The target was the flagellar secretion chaperone FliS from Alicyclobacillaceae: MNPAYAAYRHTSIQTASPDRLLIMLYDGLISALERAKAAIERGDAAEAHGQLVKAQDIIREGLLAPLDMRYEVSHSLAQLYEYYHRRLVEANLRKDVEPVNEVLTHVRGWRETWLQAAAKAREEQAMSAANSSTGSSPGTQVQDRG

The starting binder was an antibody Fv: VH: QVQLQESGPGLVKPSETLSLTCTVSGFSDIFYSLHWVRQAPGKGLEWLGVIFFIGNIGYNTPFTSRLTISVDTSKNQFSLKLSSVTAADTAVYYCARSAITDKEHWGQGTLVTVSS VL: EIVLTQSPDFQSVTPKEKVTITCRASQSVFTSLHWYQQKPDQSPKLLIKHTTQSLSGIPSRFSGSGSGTDFTLTINSLEAEDAATYYCQQRVSSPSTFGQGTKLEIK

Predicted complex (target, then binder):
Amino acid sequence: MNPAYAAYRHTSIQTASPDRLLIMLYDGLISALERAKAAIERGDAAEAHGQLVKAQDIIREGLLAPLDMRYEVSHSLAQLYEYYHRRLVEANLRKDVEPVNEVLTHVRGWRETWLQAAAKAREEQAMSAANSSTGSSPGTQVQDRG
Amino acid sequence: QVQLQESGPGLVKPSETLSLTCTVSGFSDIFYSLHWVRQAPGKGLEWLGVIFFIGNIGYNTPFTSRLTISVDTSKNQFSLKLSSVTAADTAVYYCARSAITDKEHWGQGTLVTVSS
Amino acid sequence: EIVLTQSPDFQSVTPKEKVTITCRASQSVFTSLHWYQQKPDQSPKLLIKHTTQSLSGIPSRFSGSGSGTDFTLTINSLEAEDAATYYCQQRVSSPSTFGQGTKLEIK
């Protein structure tokens, strides 16, 4: 089992799977960083600030805060997320794209790692359901609530 | 707009279980955390625990043996059970929802008195 | 557990003056430090998140600063309506913790 994935994999209380929610967070983070980079390059300091603050919020509240610190890998992830946060604070203060590029490279790599872990978990679940019974209880949901 | 409302009995006898429900309405953001916080009369705020959108639950250390936090997403309900209560558990209990956006919402709070 | 110690516990203040409330953490919380205002018989209200981010609708006279272990909430030109108890909170480490509170009263 991928140790980094274990830090987030628990009994889900959401109708969407935990792996899907995590990928959506990473996609939002990547989008904010890409927009911040473009804003810096064109000298739009206000847009760069807004997107970098959004990116910092996603890291702190979406990725760091939900970590289950009982797992050893969670301590390593927390250190990495704190580092990414610091780099983005520096990028925002100096309007410097270099820290944004660094964080973006790492985040894209983590997104791919989570995708591979999610695909493997889904494959293992399908094998287990086929062995257990002919009846199944699919729990696939997409939610849109008003 | 997000609204939270705590509900449950206002009086609980010592040694019994305090049970509260927080009903959450008026939101579409799926990246959130739900918190229980309490405040004894005349005292400061005490964080009890949290459940995150991804399913992780965290408890304040003194409560790990007595506290259960759960959510029923089909009913938008966030629940607290605190077992073996004493007079020290008398407090106003708040639920709160924090989201990745810059908004955070609190319920009005509900006073629970532990008394024989 | 990260202990947050606020100073002062209580302050009697004059309108239009500058007020400073401090929060010291027993270990680094980086910039993950939040400030709340609580008026009598009301729920806490988040004023500042992540040390310096003012929330929508918060008067500009409120500002936050600091990093690591030392943090400050500043109220420039105090208004009578600012009489309340103020709390700091960290969310970097479980359990999340609050400071003991700082009560501001108008002279």

At the site, the heavy chain covered a hydrophobic patch of target helix (Leu21, Met24 and Leu25) and loops around target Gln14 and Pro66. Its CDR-H3 and the light chain faced a charged helical surface bearing target Asp57, Arg60, Glu61 and Glu82. Antibody residues are labelled heavy or light and numbered sequentially along each chain. Every structure and outcome here was computed, and nothing was measured. Each candidate was compared with the parent sequence, meaning the best design up to that point.

The first candidate carried heavy Phe52Leu, in CDR-H2, where the phenyl ring had rested on target Ala65 and Pro66. It was predicted to bind far more weakly. No reliable pose emerged, so the reason can only be inferred: aromatic faces stack well against proline, and leucine, though hydrophobic, offers no such face.

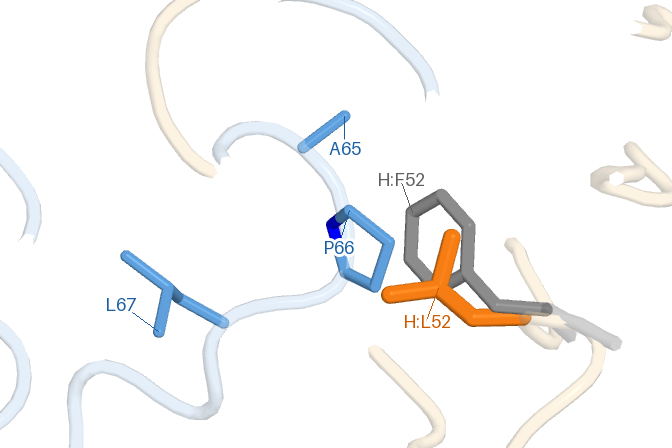
Heavy Phe52Leu laid onto the parent pose near target Ala65, Pro66 and Leu67, with the old side chain gray, the new one orange and target residues blue. These views use one predicted model apiece and draw its polar contacts as dashes; the text goes by what most predictions agree on, which may be fewer bonds.

Heavy Phe31Ile changed a CDR-H1 residue that lay against target Leu21, Met24 and Leu25. The candidate underperformed in silico, and its placement was uncertain. The shorter, branched isoleucine may have been unable to span the patch.

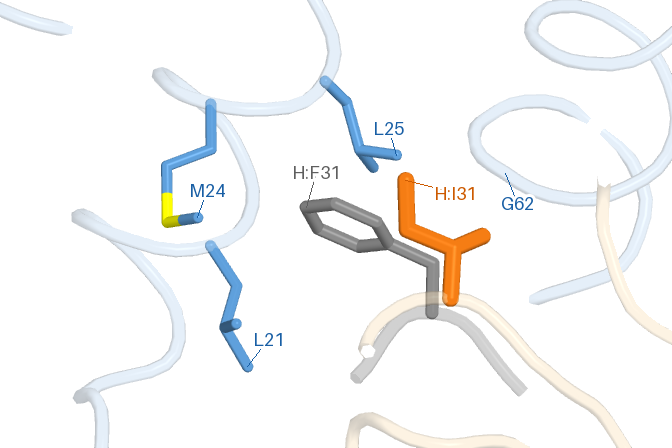
Heavy Phe31Ile beside target Leu21, Met24, Leu25 and Gly62.

Heavy Phe52Val returned to the ring over target Ala65 and Pro66. This change was computed to be strongly unfavorable. The complex could not be modelled with confidence, but valine, smaller than leucine and likewise not aromatic, probably left the proline poorly covered.

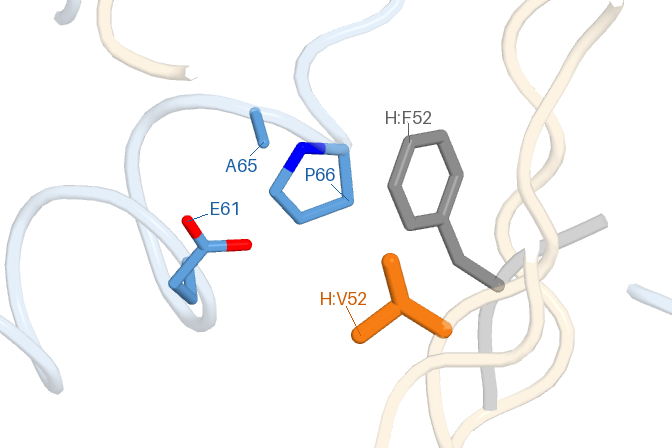
Heavy Phe52Val near target Glu61, Ala65 and Pro66.

In CDR-L3, light Val92Tyr replaced a side chain that only grazed target Glu82. The candidate was superior by the score and became the parent sequence. Tyrosine lay against Glu82 and hydrogen-bonded to it, suggesting that a longer side chain with a donor suited this carboxylate. Elsewhere, the backbone of heavy Phe53 gained hydrogen bonds to target Ser12 and Ile13, and heavy Thr73 met that same isoleucine.

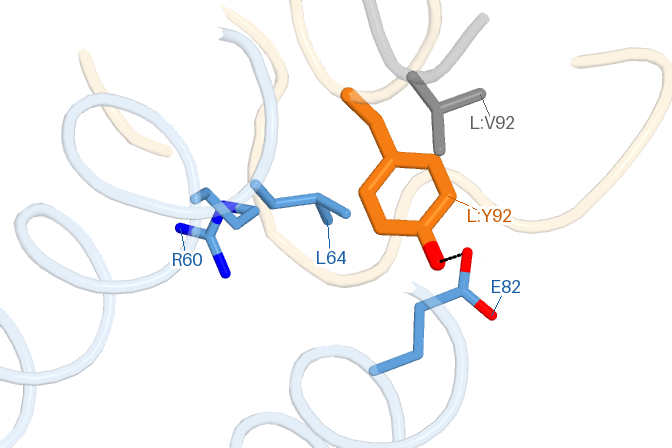
Light Val92Tyr with target Arg60, Leu64 and Glu82.

The next candidate combined heavy Phe52Trp, at the contact with target Ala65 and Pro66, and light Tyr92Asp, at the hydrogen bond to target Glu82. The pair was expected to hurt greatly and gave no trustworthy structure. Tryptophan may have been too bulky, and aspartate may have repelled Glu82, but their effects could not be separated.

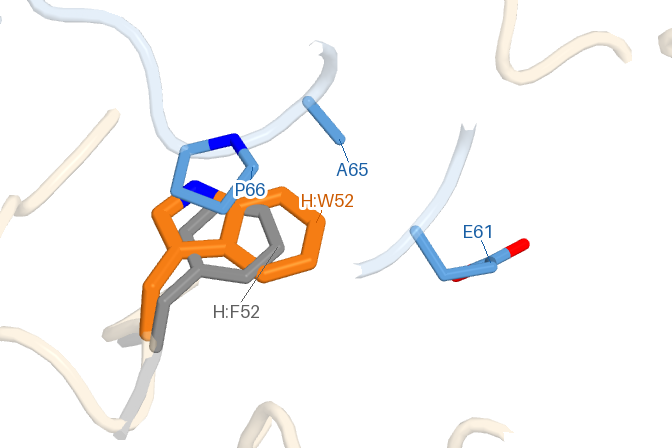
Heavy Phe52Trp near target Glu61, Ala65 and Pro66.

Heavy Ile54Asp put an acid in CDR-H2 where isoleucine had touched target Tyr8 and Pro18. It was far inferior by the score. There was no dependable pose to inspect; one possibility is that the carboxylate was partly buried without a partner to replace the water it shed.

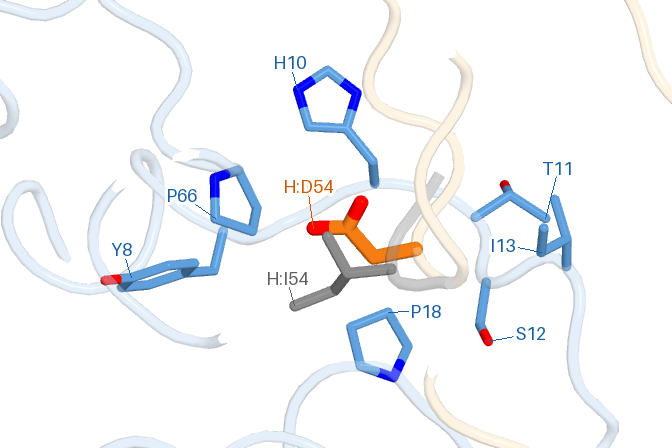
Heavy Ile54Asp laid onto the parent pose among target residues including Tyr8, His10, Pro18 and Pro66.

Heavy Ile54Asn exchanged the same isoleucine, with its contacts to target Tyr8 and Pro18, for a neutral amide. This candidate was predicted to bind more tightly, and the change was kept. Asparagine hydrogen-bonded to the backbone of target Pro66, while heavy Asn56 stopped packing against that proline. A proline backbone offers only an acceptor, its carbonyl oxygen. Asparagine can donate to it and charged aspartate cannot, which may explain why such similar shapes fared so differently.

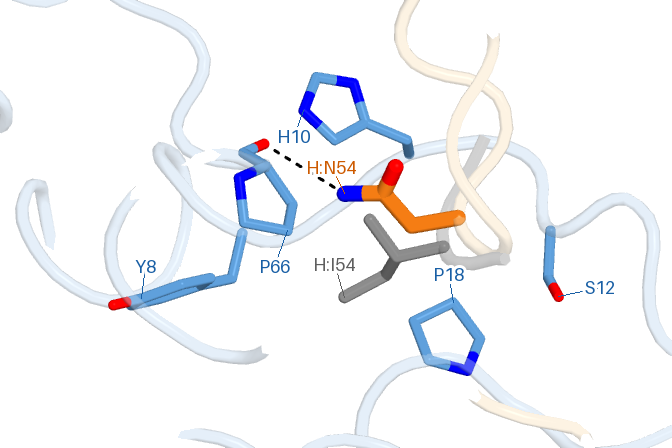
Heavy Ile54Asn with target Tyr8, His10, Ser12, Pro18 and Pro66.

In CDR-L2, light Gln53Arg altered a residue that leaned on target Val53. The change was computed to be favorable and was carried forward. Arginine formed a salt bridge with target Asp57 as light Lys49 lost its own. Light His50 moved a hydrogen bond from Asp57 to target Glu61, and light Phe30 picked up contact with target Glu82. The gains apparently outweighed two close pairings of like charges: the new arginine with target Arg60, and heavy Asp102 with target Asp57.

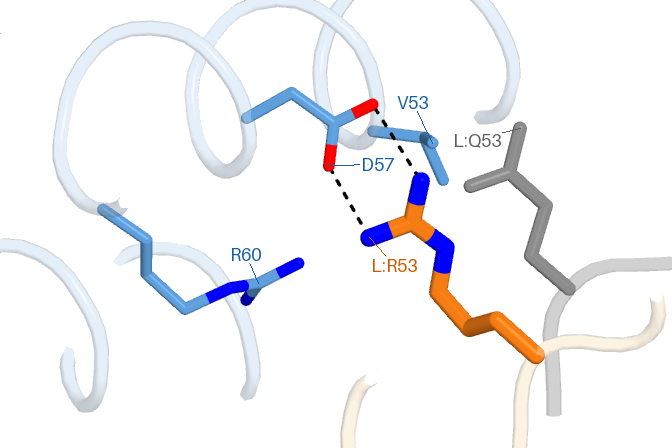
Light Gln53Arg beside target Val53, Asp57 and Arg60.

Heavy Ile100Asn and light Tyr92Asn came together. In the parent sequence, the CDR-H3 isoleucine sat against target Asp57 and Ile58, and the tyrosine against target Glu82. The candidate underperformed badly in silico and could not be placed reliably. Both changes traded nonpolar surface for a small amide, so lost packing at either position could have been responsible.

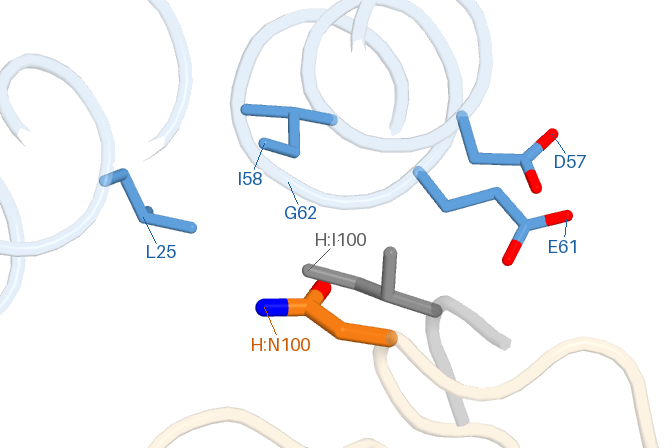
Heavy Ile100Asn laid onto the parent pose near target Leu25, Asp57, Ile58, Glu61 and Gly62.

Heavy Asn56Ile changed a CDR-H2 residue that hydrogen-bonded to the backbone of target Pro66 and Leu67 and touched Asp68. It was predicted to bind more weakly. Isoleucine contacted target His10 and Asp68 but made neither bond, probably leaving the loop's backbone less well satisfied. Light Phe30 also lost target Glu82, and light His50 lost its bond to target Glu61.

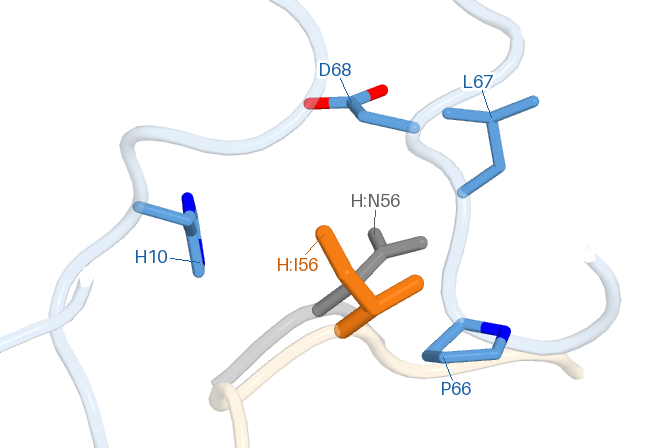
Heavy Asn56Ile with target His10, Pro66, Leu67 and Asp68.

Light His50Trp was then paired with light Tyr92Lys. The CDR-L2 histidine had hydrogen-bonded to target Arg60 and Glu61, and the tyrosine had rested on target Glu82. The candidate outperformed the parent sequence in silico, and both changes were retained. Tryptophan lay across Arg60 and Glu61, lysine formed a salt bridge with Glu82, and light Phe30 exchanged Glu82 for target His85. A broad ring can cover the carbon stems of charged side chains, and lysine complements an acid, so either change or both may have contributed.

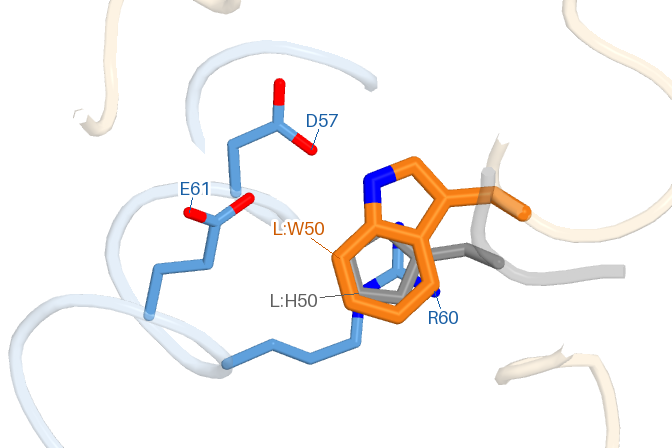
Light His50Trp beside target Asp57, Arg60 and Glu61.

Light Phe30Leu replaced the CDR-L1 ring that now touched target His85 and Arg86. It was inferior by the score. The pose shifted, and leucine met target Glu82 instead. A flat ring was probably a better match for the planar groups of histidine and arginine.

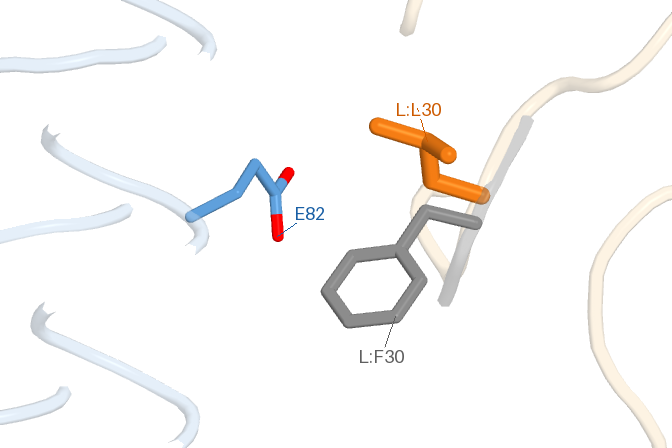
Light Phe30Leu near target Glu82, with the parent binder laid onto the new pose.

Light Arg53Asn changed the residue that bridged to target Asp57 while lying close to target Arg60. It was computed to be highly unfavorable. Asparagine only brushed target Val53, while heavy Phe53 lost contact with target Gly62 and heavy Ile100 with target Asp57. The salt bridge seemed to be worth much more than any relief from repulsion.

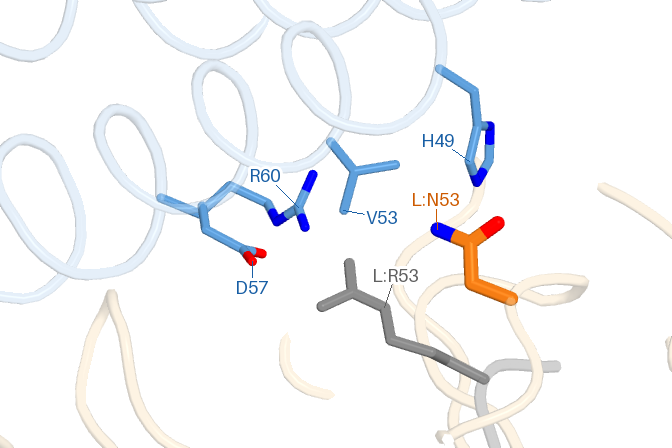
Light Arg53Asn with target His49, Val53, Asp57 and Arg60.

Heavy Phe52Pro substituted proline for the ring on target Ala65 and Pro66. The candidate was predicted to bind much more weakly. The new residue made only glancing contact with target Ile13. Heavy Asn56 lost its bond to target Pro66, and light Phe30 left target His85 and Arg86, although light Trp50 gained a hydrogen bond to target Glu61. Besides removing the aromatic face, proline may have distorted CDR-H2.

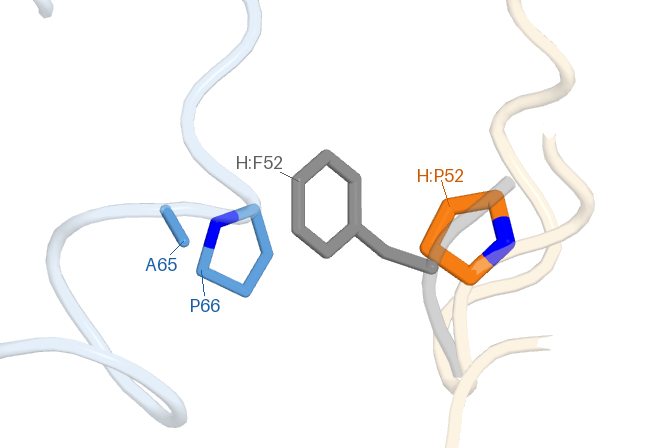
Heavy Phe52Pro near target Ala65 and Pro66.

Another candidate joined heavy Phe31Ala, at the patch of target Leu21, Met24 and Leu25, with light Trp50Lys, over target Arg60 and Glu61. Together they were expected to hurt severely. In a shifted pose, alanine reached only Leu25, while lysine formed salt bridges with target Asp57 and Glu61. The heavy chain gained contacts around target Gln14, but light Phe30 came away from target His85 and Arg86. The new charge pairs apparently could not repay the lost packing, though neither change could be blamed alone.

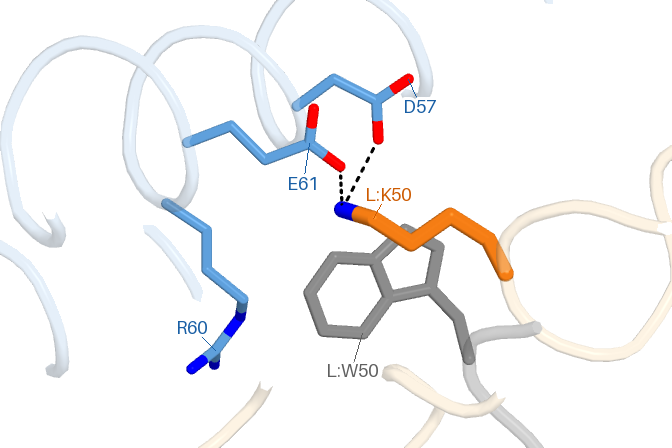
Light Trp50Lys beside target Asp57, Arg60 and Glu61.

Heavy Phe52Tyr added a hydroxyl to the ring against target Ala65 and Pro66. The change was computed to be roughly neutral, and the parent sequence stood. Tyrosine kept both contacts, supporting the idea that a six-membered aromatic ring was what mattered here.

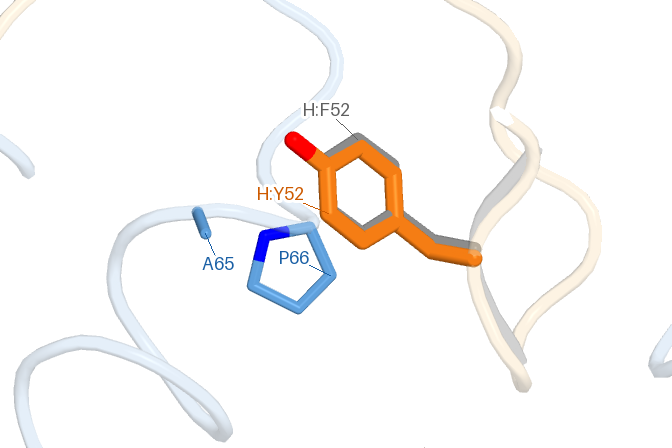
Heavy Phe52Tyr near target Ala65 and Pro66.

Heavy Ile100Val shortened the side chain lying against target Asp57, Ile58 and Glu61. The candidate underperformed in silico. Valine touched the same residues, so the contacts did not explain the result, though one carbon fewer may have loosened the fit.

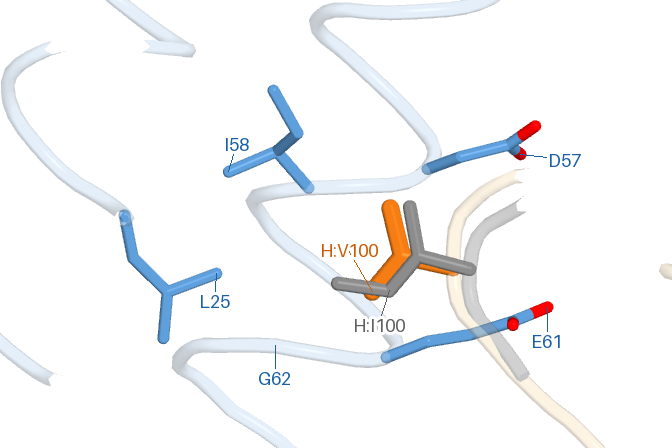
Heavy Ile100Val with target Leu25, Asp57, Ile58, Glu61 and Gly62.

The best design overall was the candidate that introduced light Trp50 and Lys92. It differed from the start by heavy Ile54Asn and light His50Trp, Gln53Arg and Val92Lys, and it was predicted to bind far more tightly, with a confidently modelled interface.

Its sequence was: VH: QVQLQESGPGLVKPSETLSLTCTVSGFSDIFYSLHWVRQAPGKGLEWLGVIFFNGNIGYNTPFTSRLTISVDTSKNQFSLKLSSVTAADTAVYYCARSAITDKEHWGQGTLVTVSS VL: EIVLTQSPDFQSVTPKEKVTITCRASQSVFTSLHWYQQKPDQSPKLLIKWTTRSLSGIPSRFSGSGSGTDFTLTINSLEAEDAATYYCQQRKSSPSTFGQGTKLEIK

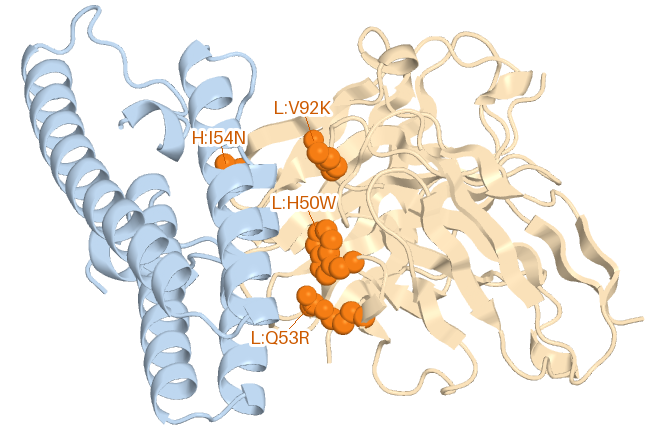
The whole final complex, with the target pale blue, the binder pale orange and the side chains that differ from the start as orange spheres.

In the heavy chain, the predictions favored nonpolar side chains of the right size and shape: phenylalanine at 31 for target Leu21, Met24 and Leu25, phenylalanine or tyrosine at 52 for target Ala65 and Pro66, and isoleucine at 100 beside target Ile58. They also favored neutral donors, asparagine at heavy 54 and 56, for the target backbone at Pro66 and Leu67. Heavy Tyr32 and Phe53 and light Thr31 contributed contacts but were never varied.

In the light chain, the predictions favored arginine at 53 for target Asp57 and an aromatic ring at 30 for target His85 and Arg86. Light 92 did best with a long side chain able to bond to target Glu82, and lysine there was favored jointly with tryptophan at light 50, over target Arg60 and Glu61. The predictions argued against trading interface phenylalanines for aliphatic residues, shrinking heavy 100, placing an acid at heavy 54, or giving up the hydrogen bonds of heavy 56 or the salt bridge of light 53.